Client: The target is a bacterial YhcG N-terminal domain-containing protein, possibly just one domain of it.

Its sequence is: MEKITKINPGYNQWLSDLKSKIKRVQIKAAIRVNTELLNFYWELGSDIVKIQKESSWGDKLIEKLSLDLMSEFNEMKGFSKRNLELIRKWYLFWENENEFAKQLATQIPWWHNIIIITKIKNIGEAKFYIENTISYNWSRSTLTHQINRLIIL

The starting minibinder, 73 residues long, is: DDDDDDDDLDAIVDRYIRRFRRIQPLIYFAALLAVISSSDDDGSAASLEKTFDRLVNSFTVGSDYLERFLSQR

Predicted complex (target, then binder):
């Protein structure tokens, strides 16, 4: 313990309050970033699907997007060909659903989305797991166990 | 004589580059806040850089970073 903290208890309370405010700002920032990123992924996925339907060079599109985006943002790992294919799959999974499905899916982290669309075929079940992830703040491990429990049991 | 396939693809890539340039600073800001508020760091410059890089990429390729903060709500 530092002498400043023992001698000035008002400073300790102020510092504790400041730390709490910083954590709240950090949580809000992380949530905002997730929403913005997943909206970007949704629009990217929709364009990939549209172009693949309208042309024969859809596989070239994903390759070119991956190479050009990684070249521009070489410190970022989200633009691999594999992740772009997952982005396309994610959009296709929800494309016939309305804006409500998009709104739900953009509220959970990317890897939670990947777990759901790879393990679940039924749209109603997928919505159930998204809603529960939001309501209970499920980790990836918890989400996986919940899905596996219903499949295995 | 417009070869629109390559021009159209370049325009799409350019649009997404511009879009992501608006998001990337938010990712860096969120990662910086996480580094500042973390008590898990040992405080070395190398450790802070590794933690920042891990946090930046956790949003895009997945890690337990974001779920940790959501669980602390």
């Amino acid at each position: 313990m530092e002498k400043i903290t023992k001698i000035n208890p008002g400073y300790n309370q102020w510092l504790s309050d400041l730390k709490s405010k910083i954590k709240r700002v950090q949580i809000k920032a992380a949530i905002r970033v997730n929403t913005e990123l997943l909206n970007f992924y949704w629009e990217l996925g929709s364009d990939i699907v549209k172009i693949q339907k309208e042309s024969s060079w859809g596989d070239k599109l994903i390759e070119k997007l991956s190479l050009d985006l990684m070249s521009e943002f070489n410190e970022m790992k989200g633009f691999s060909k594999r992740n772009l294919e997952l982005i396309r799959k994610w959009y296709l999974f929800w494309e016939n659903e309305n804006e409500f499905a998009k709104q739900l899916a953009t509220q959970i982290p990317w890897w939670h989305n990947i777990i759901i669309i790879t393990k679940i075929k039924n749209i109603g079940e997928a919505k159930f797991y998204i809603e529960n992830t939001i309501s209970y703040n499920w980790s990836r491990s918890t989400l996986t166990h919940q899905i596996n429990r219903l499949i295995i049991l | 004589d417009d070869d629109d396939d390559d021009d159209d693809l370049d325009a799409i890539v350019d649009r997404y580059i511009r879009r992501f340039r608006r998001i990337q600073p938010l990712i860096y800001f969120a990662a910086l806040l996480a580094v500042i508020s973390s008590s898990d760091d040992d405080g070395s410059a190398a450790s802070l850089e590794k933690t920042f890089d891990r946090l930046v990429n956790s949003f895009t390729v997945g890690s337990d970073y974001l779920e940790r903060f959501l669980s602390q709500r």

What is the site like?

Consultant: It is mostly helical. Target F40, F73, M76 and F79 form a hydrophobic patch bordered by acidic E43, D47 and E72, and the binder's first helix runs across it toward target V33 and Q26. The second helix meets the loop around target K77, and the third reaches target I31 and R140. All structures and binding effects here are computed, not measured.

Client: The first round changes the binder by I17V/A30T/S47D. How does it fare?

Consultant: In the first helix, I17 rests against target E72 and F73, and A30 against target A29. S47, in the second, has no steady partner. The variant ranks higher and becomes the best design so far. V17 keeps the same neighbors, T30 adds target V33, and D47 stays out of contact. Binder L26 also gains target R32 and V33. Fuller packing there may help, but no single swap can take the credit.

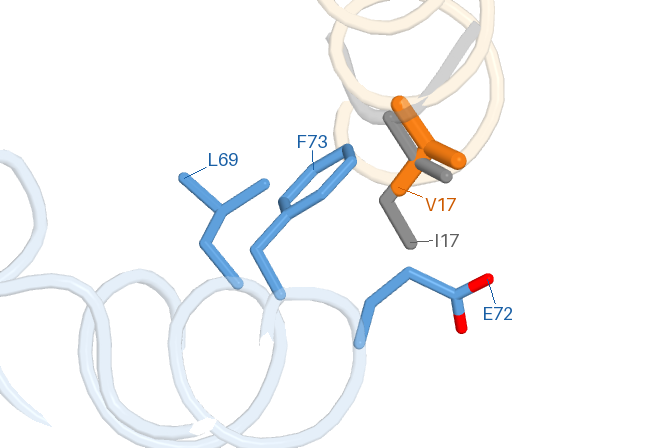
I17V near target L69, E72 and F73, with the old side chain gray, the new one orange and target residues blue. Dashes in these pictures mark polar contacts in a single prediction; the description keeps to bonds found in a majority of the models.

Client: What about I23Q on that background?

Consultant: Binder I23, in the first helix, lies against target E36 and F40. Predicted affinity decreases sharply. No reliable bound arrangement emerges, so I can only infer that a polar amide replaces hydrocarbon poorly beside the phenylalanine ring.

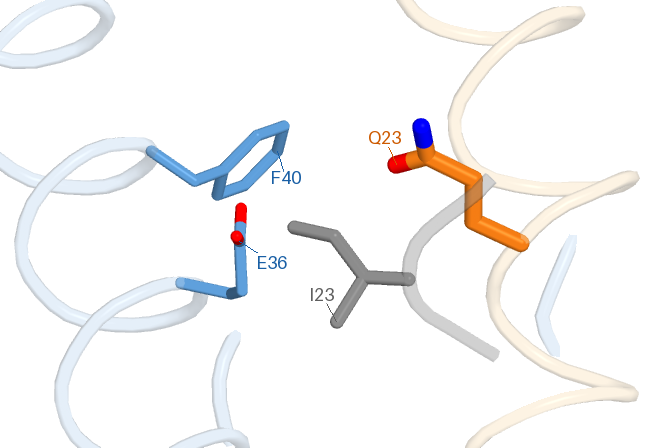
I23Q laid onto the earlier design's pose, with target E36 and F40.

Client: And T60W, in the second helix?

Consultant: T60 touches target M76 and hydrogen-bonds to the backbone of target G78, while its own backbone bonds to target Y41. The swap is computed to be very unfavorable. Tryptophan keeps the Y41 bond and touches M76 and G78, but the bond to G78 is gone. Extra bulk apparently cannot replace it.

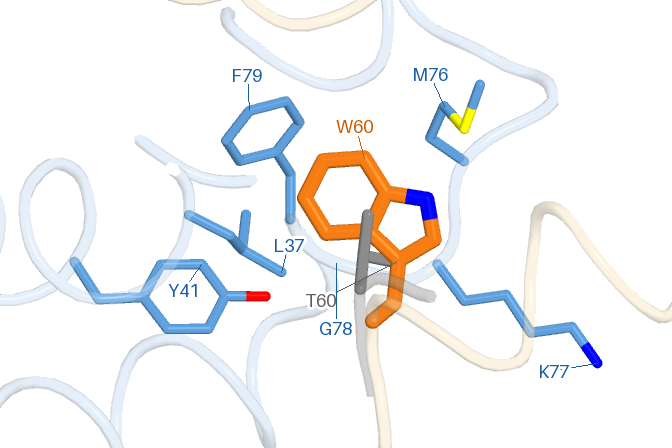
T60W with target Y41, M76 and G78.

Client: What does R15Q/I27K/E67M do?

Consultant: In the first helix, R15 forms a salt bridge with target D47, and I27 touches target V33. In the third, E67 pairs with target R140 and lies against H112 and S139. This design ranks far lower. Its placement is too uncertain to read contacts from. Removing the charge pairs or putting lysine beside a valine could each be costly.

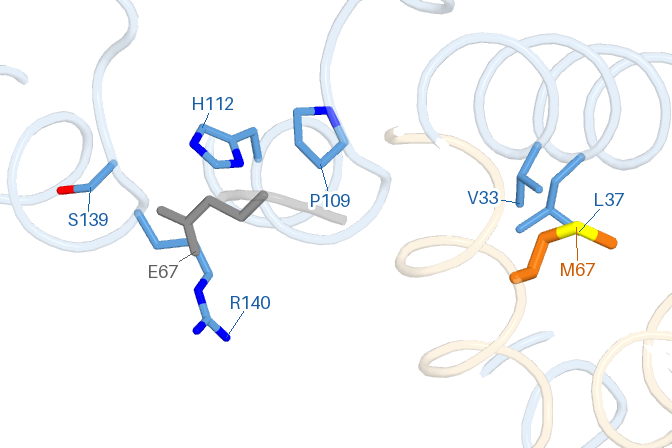
E67M laid onto the earlier design's pose, with target H112, S139 and R140.

Client: How about Y28R?

Consultant: Binder Y28 sits in the first helix without a lasting target contact. The rank is essentially unchanged, and the swap is not kept. Arginine finds no partner either, which probably explains the indifference.

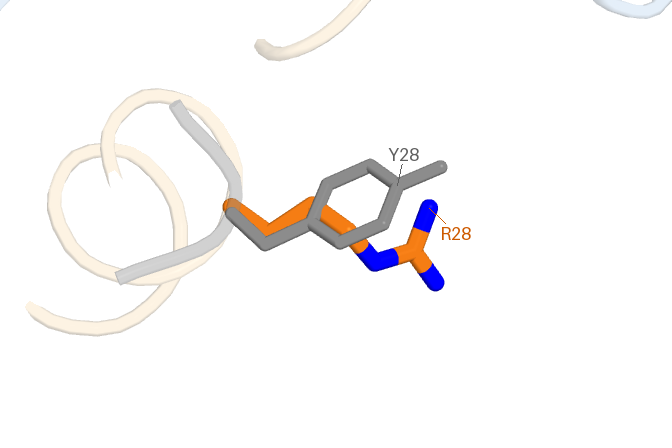
Y28R, with no target residue close enough to draw.

Client: What happens with F69L?

Consultant: Binder F69, in the third helix, leans on target K23, Q26 and I27. Predicted affinity increases, making this the best design so far. Leucine keeps Q26 and trades the others for target A30. A smaller hydrophobic side chain may fit more easily against that helix, where alanine leaves a shallow surface.

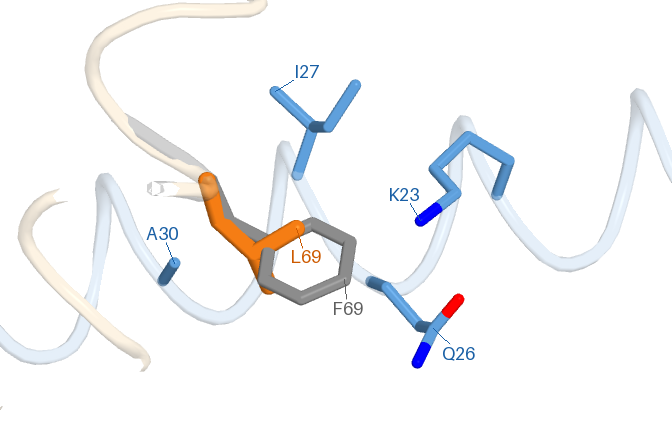
F69L with target K23, Q26, I27 and A30.

Client: With that leucine in place, what about I27Y?

Consultant: Binder I27 still rests on target V33. The variant is inferior by the score. Tyrosine keeps V33 and adds target L37, so its contacts don't explain the decline. Perhaps a large ring with a hydroxyl suits this aliphatic surface less well.

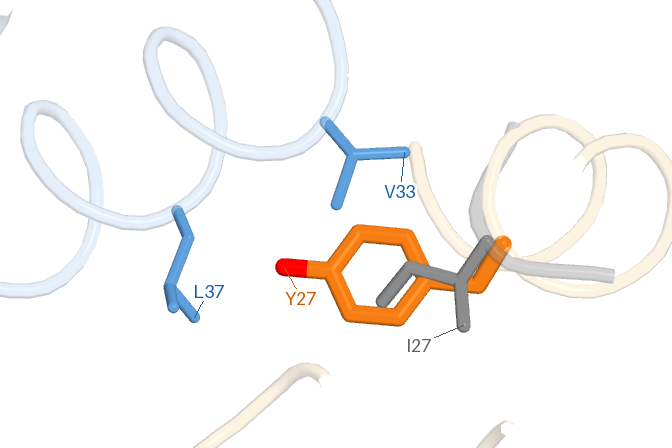
I27Y with target V33 and L37.

Client: Next is I12V/Y16M/S44Q.

Consultant: In the first helix, I12 touches target I51. Y16 lies among target F40, E43, L44 and D47, hydrogen-bonding to D47 and the backbone of E43 and L44. Binder S44 is in a loop with no stable contact. The result is expected to be a much weaker binder. V12 shifts to target W57, Q44 stays free, and M16 touches target L44 and L65 without those hydrogen bonds. Losing tyrosine is a plausible cause, though this round cannot isolate it.

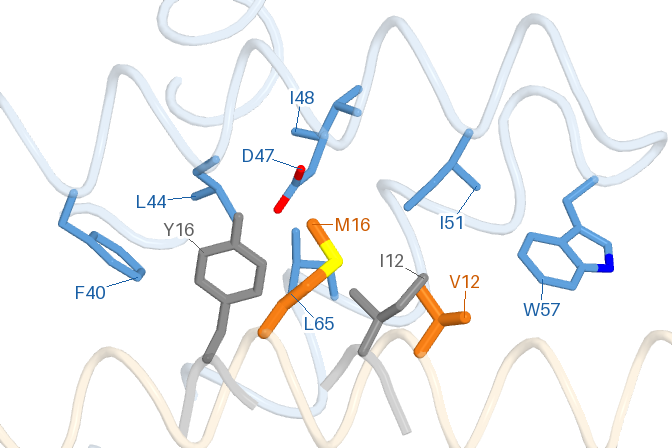
Y16M and I12V with target F40, L44, D47, I51, W57 and L65.

Client: And L70S?

Consultant: Binder L70, in the third helix, nestles among target I31, N34 and P109. The swap ranks far lower. Serine leaves those partners and only grazes target N137. It is probably too short and polar to cover the surface that leucine does.

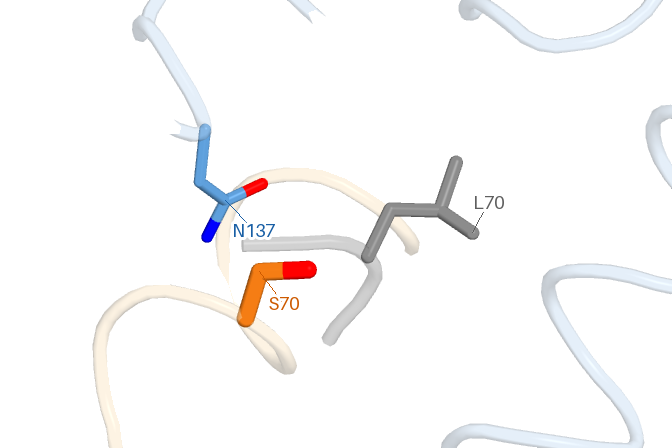
L70S near target N137, with the old binder laid onto the new pose.

Client: What comes of V61L?

Consultant: Binder V61, in the second helix, contacts target K77. Predicted affinity stays about level, so valine remains. Leucine touches the same lysine, suggesting that its extra carbon adds little.

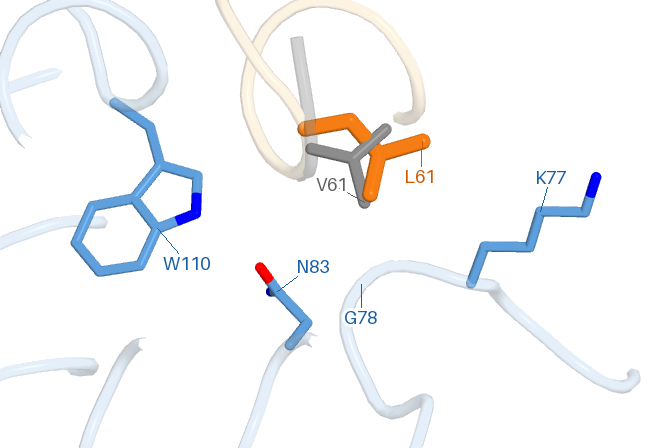
V61L with target K77, G78, N83 and W110.

Client: How does F20W/N57L/F59L compare?

Consultant: F20, in the first helix, sits in the patch of target F40, F73, M76 and F79. In the second, N57 touches target K77 and bonds to its backbone, while F59 brushes target V33 and L37. The combination is computed to be strongly unfavorable. W20 keeps the patch and adds L37, and L59 settles on V33, but L57 loses K77. Binder T60 also loses its bond to target G78. Crowding by tryptophan or a looser hold on the loop could be responsible.

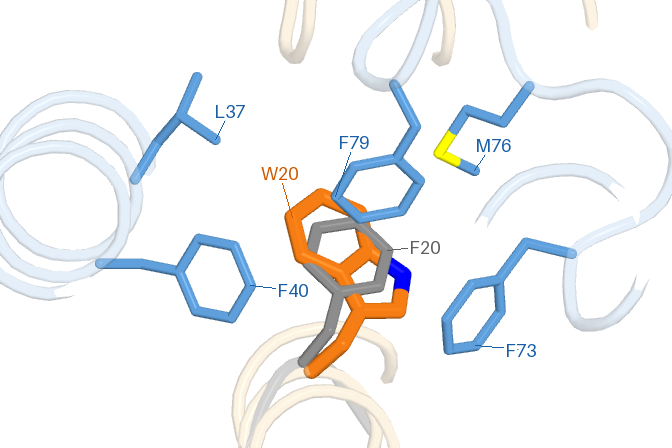
F20W with target L37, F40, F73, M76 and F79.

Client: What about Y16M alone?

Consultant: Here the only residue replaced is the tyrosine that lies against target F40 and bonds to D47 and the nearby backbone. Predicted affinity decreases greatly. Methionine retains target F40 and L44 but makes none of the hydrogen bonds. This swap is therefore enough for a large drop, likely because the site favors both a ring and a hydroxyl.

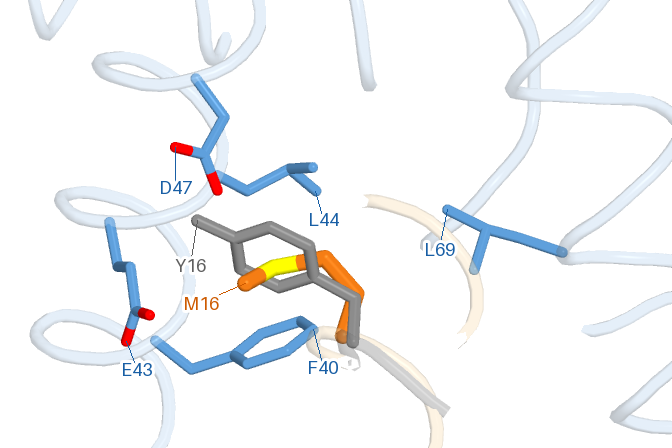
Y16M with target F40, E43, L44 and D47.

Client: And D10A, early in the first helix?

Consultant: D10 forms a salt bridge with target K64 but also sits near the like charge of target D68. The two designs rank about equally, and aspartate stays. Alanine has no steady contact, so losing an attraction and a repulsion together may cancel out.

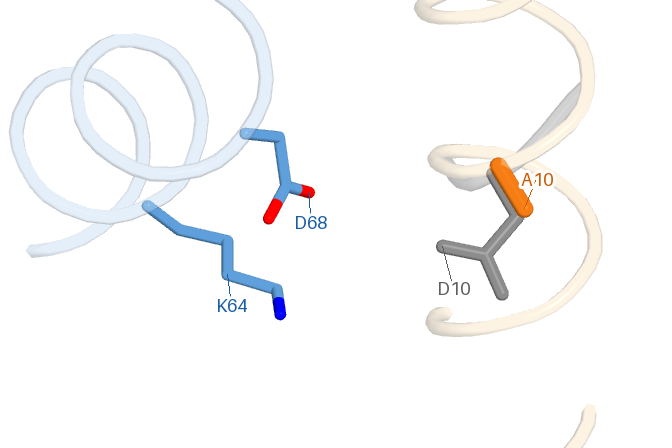
D10A with target K64 and D68.

Client: What does D5E/F20K/A34L give?

Consultant: All are in the first helix. D5 skims target W57, A34 skims target Q26, and F20 occupies the hydrophobic patch. The variant is far inferior by the score, and no dependable complex is predicted. Burying a lysine charge among phenylalanines is the likeliest problem, although the other swaps may contribute.

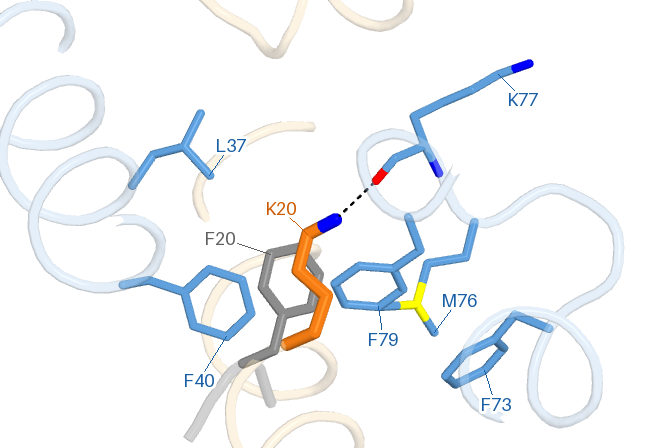
F20K with target F40, F73, M76 and F79.

Client: How about R19K?

Consultant: Binder R19, in the first helix, lies along target F40 and E43 and forms a salt bridge with the latter. This is expected to be a weaker binder. Lysine keeps the bridge and F40 but loses the packing against E43. Arginine's broad, flat end seems to offer something beyond charge.

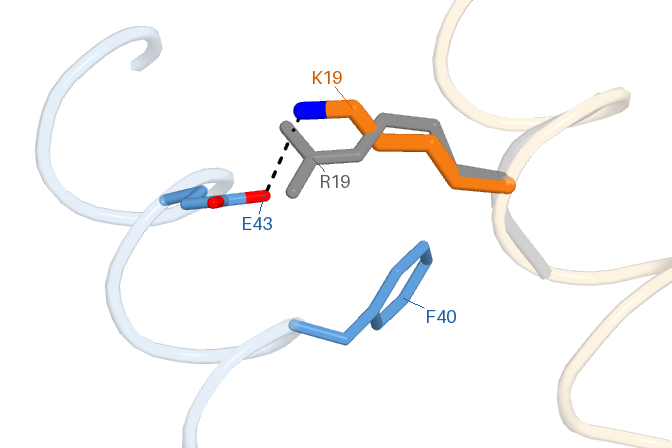
R19K with target F40 and E43.

Client: And L26M?

Consultant: Binder L26, in the same helix, meets target R32 and V33. The computed effect is roughly neutral, and leucine is retained. Methionine reaches the same residues, so either hydrophobic chain appears to serve.

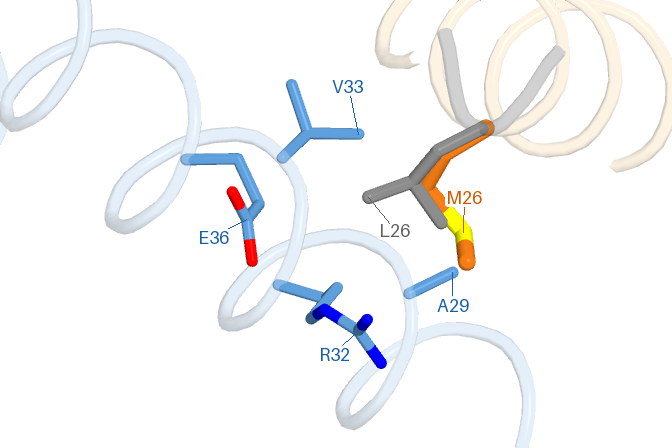
L26M with target A29, R32, V33 and E36.

Client: What happens with R19L/I23V/S37N?

Consultant: Along the first helix, R19 pairs with target E43, I23 touches target E36 and F40, and S37 hydrogen-bonds to target Q26. The design ranks much lower. L19 keeps F40 without the salt bridge, V23 moves to target L37, and N37 hardly reaches Q26. Each swap removes an interaction, and their shares of the loss cannot be separated.

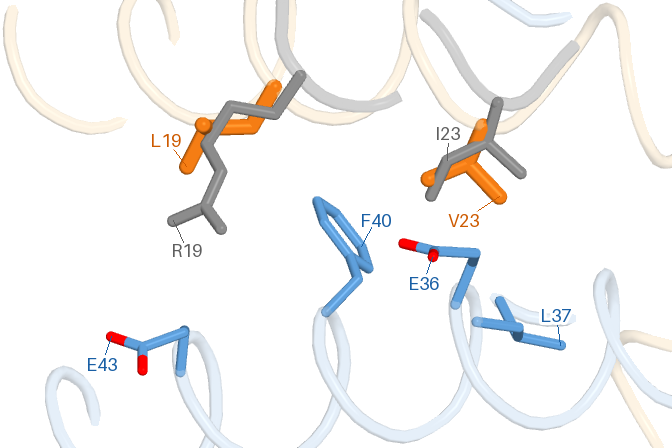
I23V and R19L with target E36, L37, F40 and E43.

Client: What about D5I/F20I/V61T?

Consultant: D5 is at the edge of target W57, F20 is in the hydrophobic patch, and V61 is against target K77. Predicted affinity decreases steeply. I5 now rests on W57 and T61 keeps K77, while I20 holds the target's phenylalanines but loses M76. Binder R21 and Q24 also lose target F73. Isoleucine may underfill the patch, though it is not changed alone.

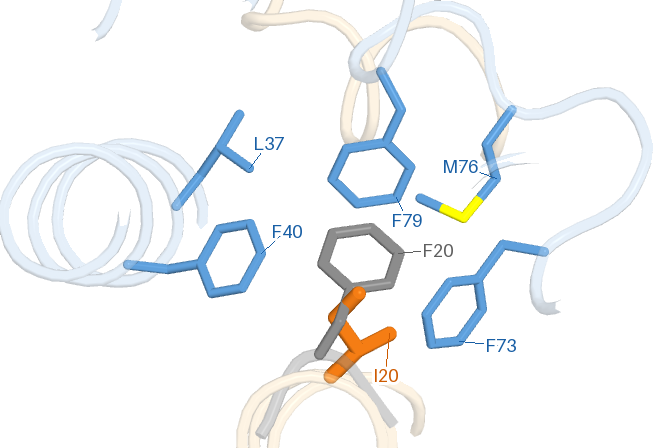
F20I with target F40, F73, M76 and F79.

Client: And T60I?

Consultant: Binder T60 lies against target M76, bonded to Y41 and the G78 backbone. The swap is computed to be highly unfavorable. Isoleucine keeps M76 and the backbone bond to Y41 but, like tryptophan, loses the bond to G78. Since it branches as threonine does, the missing hydroxyl is a likely cause, possibly along with its greater size.

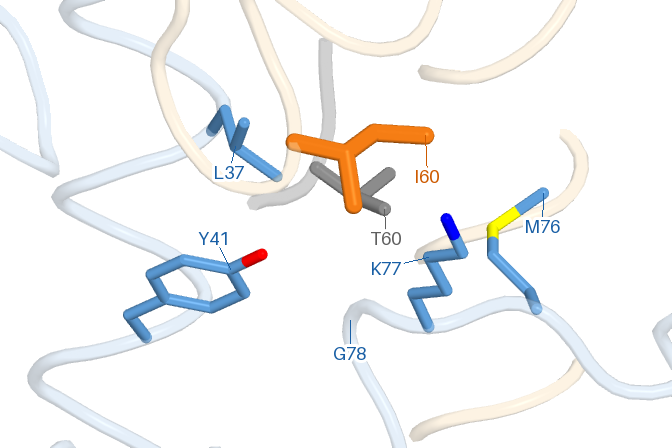
T60I with target Y41, M76, K77 and G78.

Client: Which design is best overall?

Consultant: The one carrying I17V/A30T/S47D/F69L, which ranks far higher than the start.

Its sequence is: DDDDDDDDLDAIVDRYVRRFRRIQPLIYFTALLAVISSSDDDGSAADLEKTFDRLVNSFTVGSDYLERLLSQR

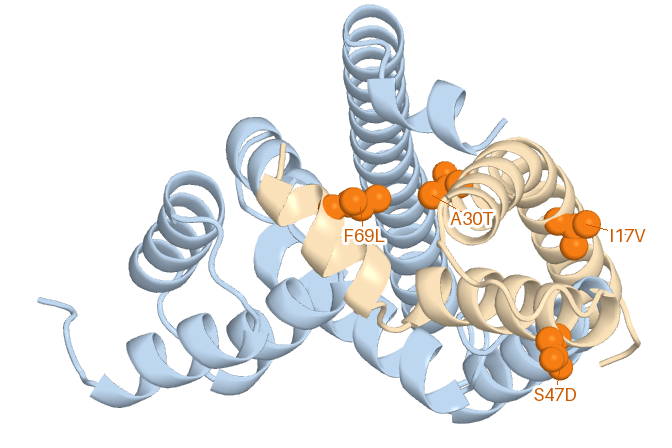
The whole final complex, with the target pale blue, the binder pale orange and side chains that differ from the start as orange spheres.

Client: So what does this target want from a binder?

Consultant: On the binder's first helix, the predictions favor tyrosine at 16 for packing and hydrogen bonds, arginine at 19 against target E43, and isoleucine at 23 and 27. Phenylalanine at 20 appears to suit the hydrophobic patch, though it is only ever replaced alongside other swaps. In the second helix they favor threonine at 60, small and able to bond to the target's loop. In the third they favor leucine at 70, and leucine over phenylalanine at 69. The salt bridges from binder R15 and E67 look worth keeping, and V17, T30 and D47 are supported only as a group.

Binder positions 10, 26, 28 and 61 tolerate the alternatives tried. The predictions argue against polar side chains at 23 and 70, bulkier ones at 27 and 60, and giving up the hydroxyl-bearing residues at 16 and 60.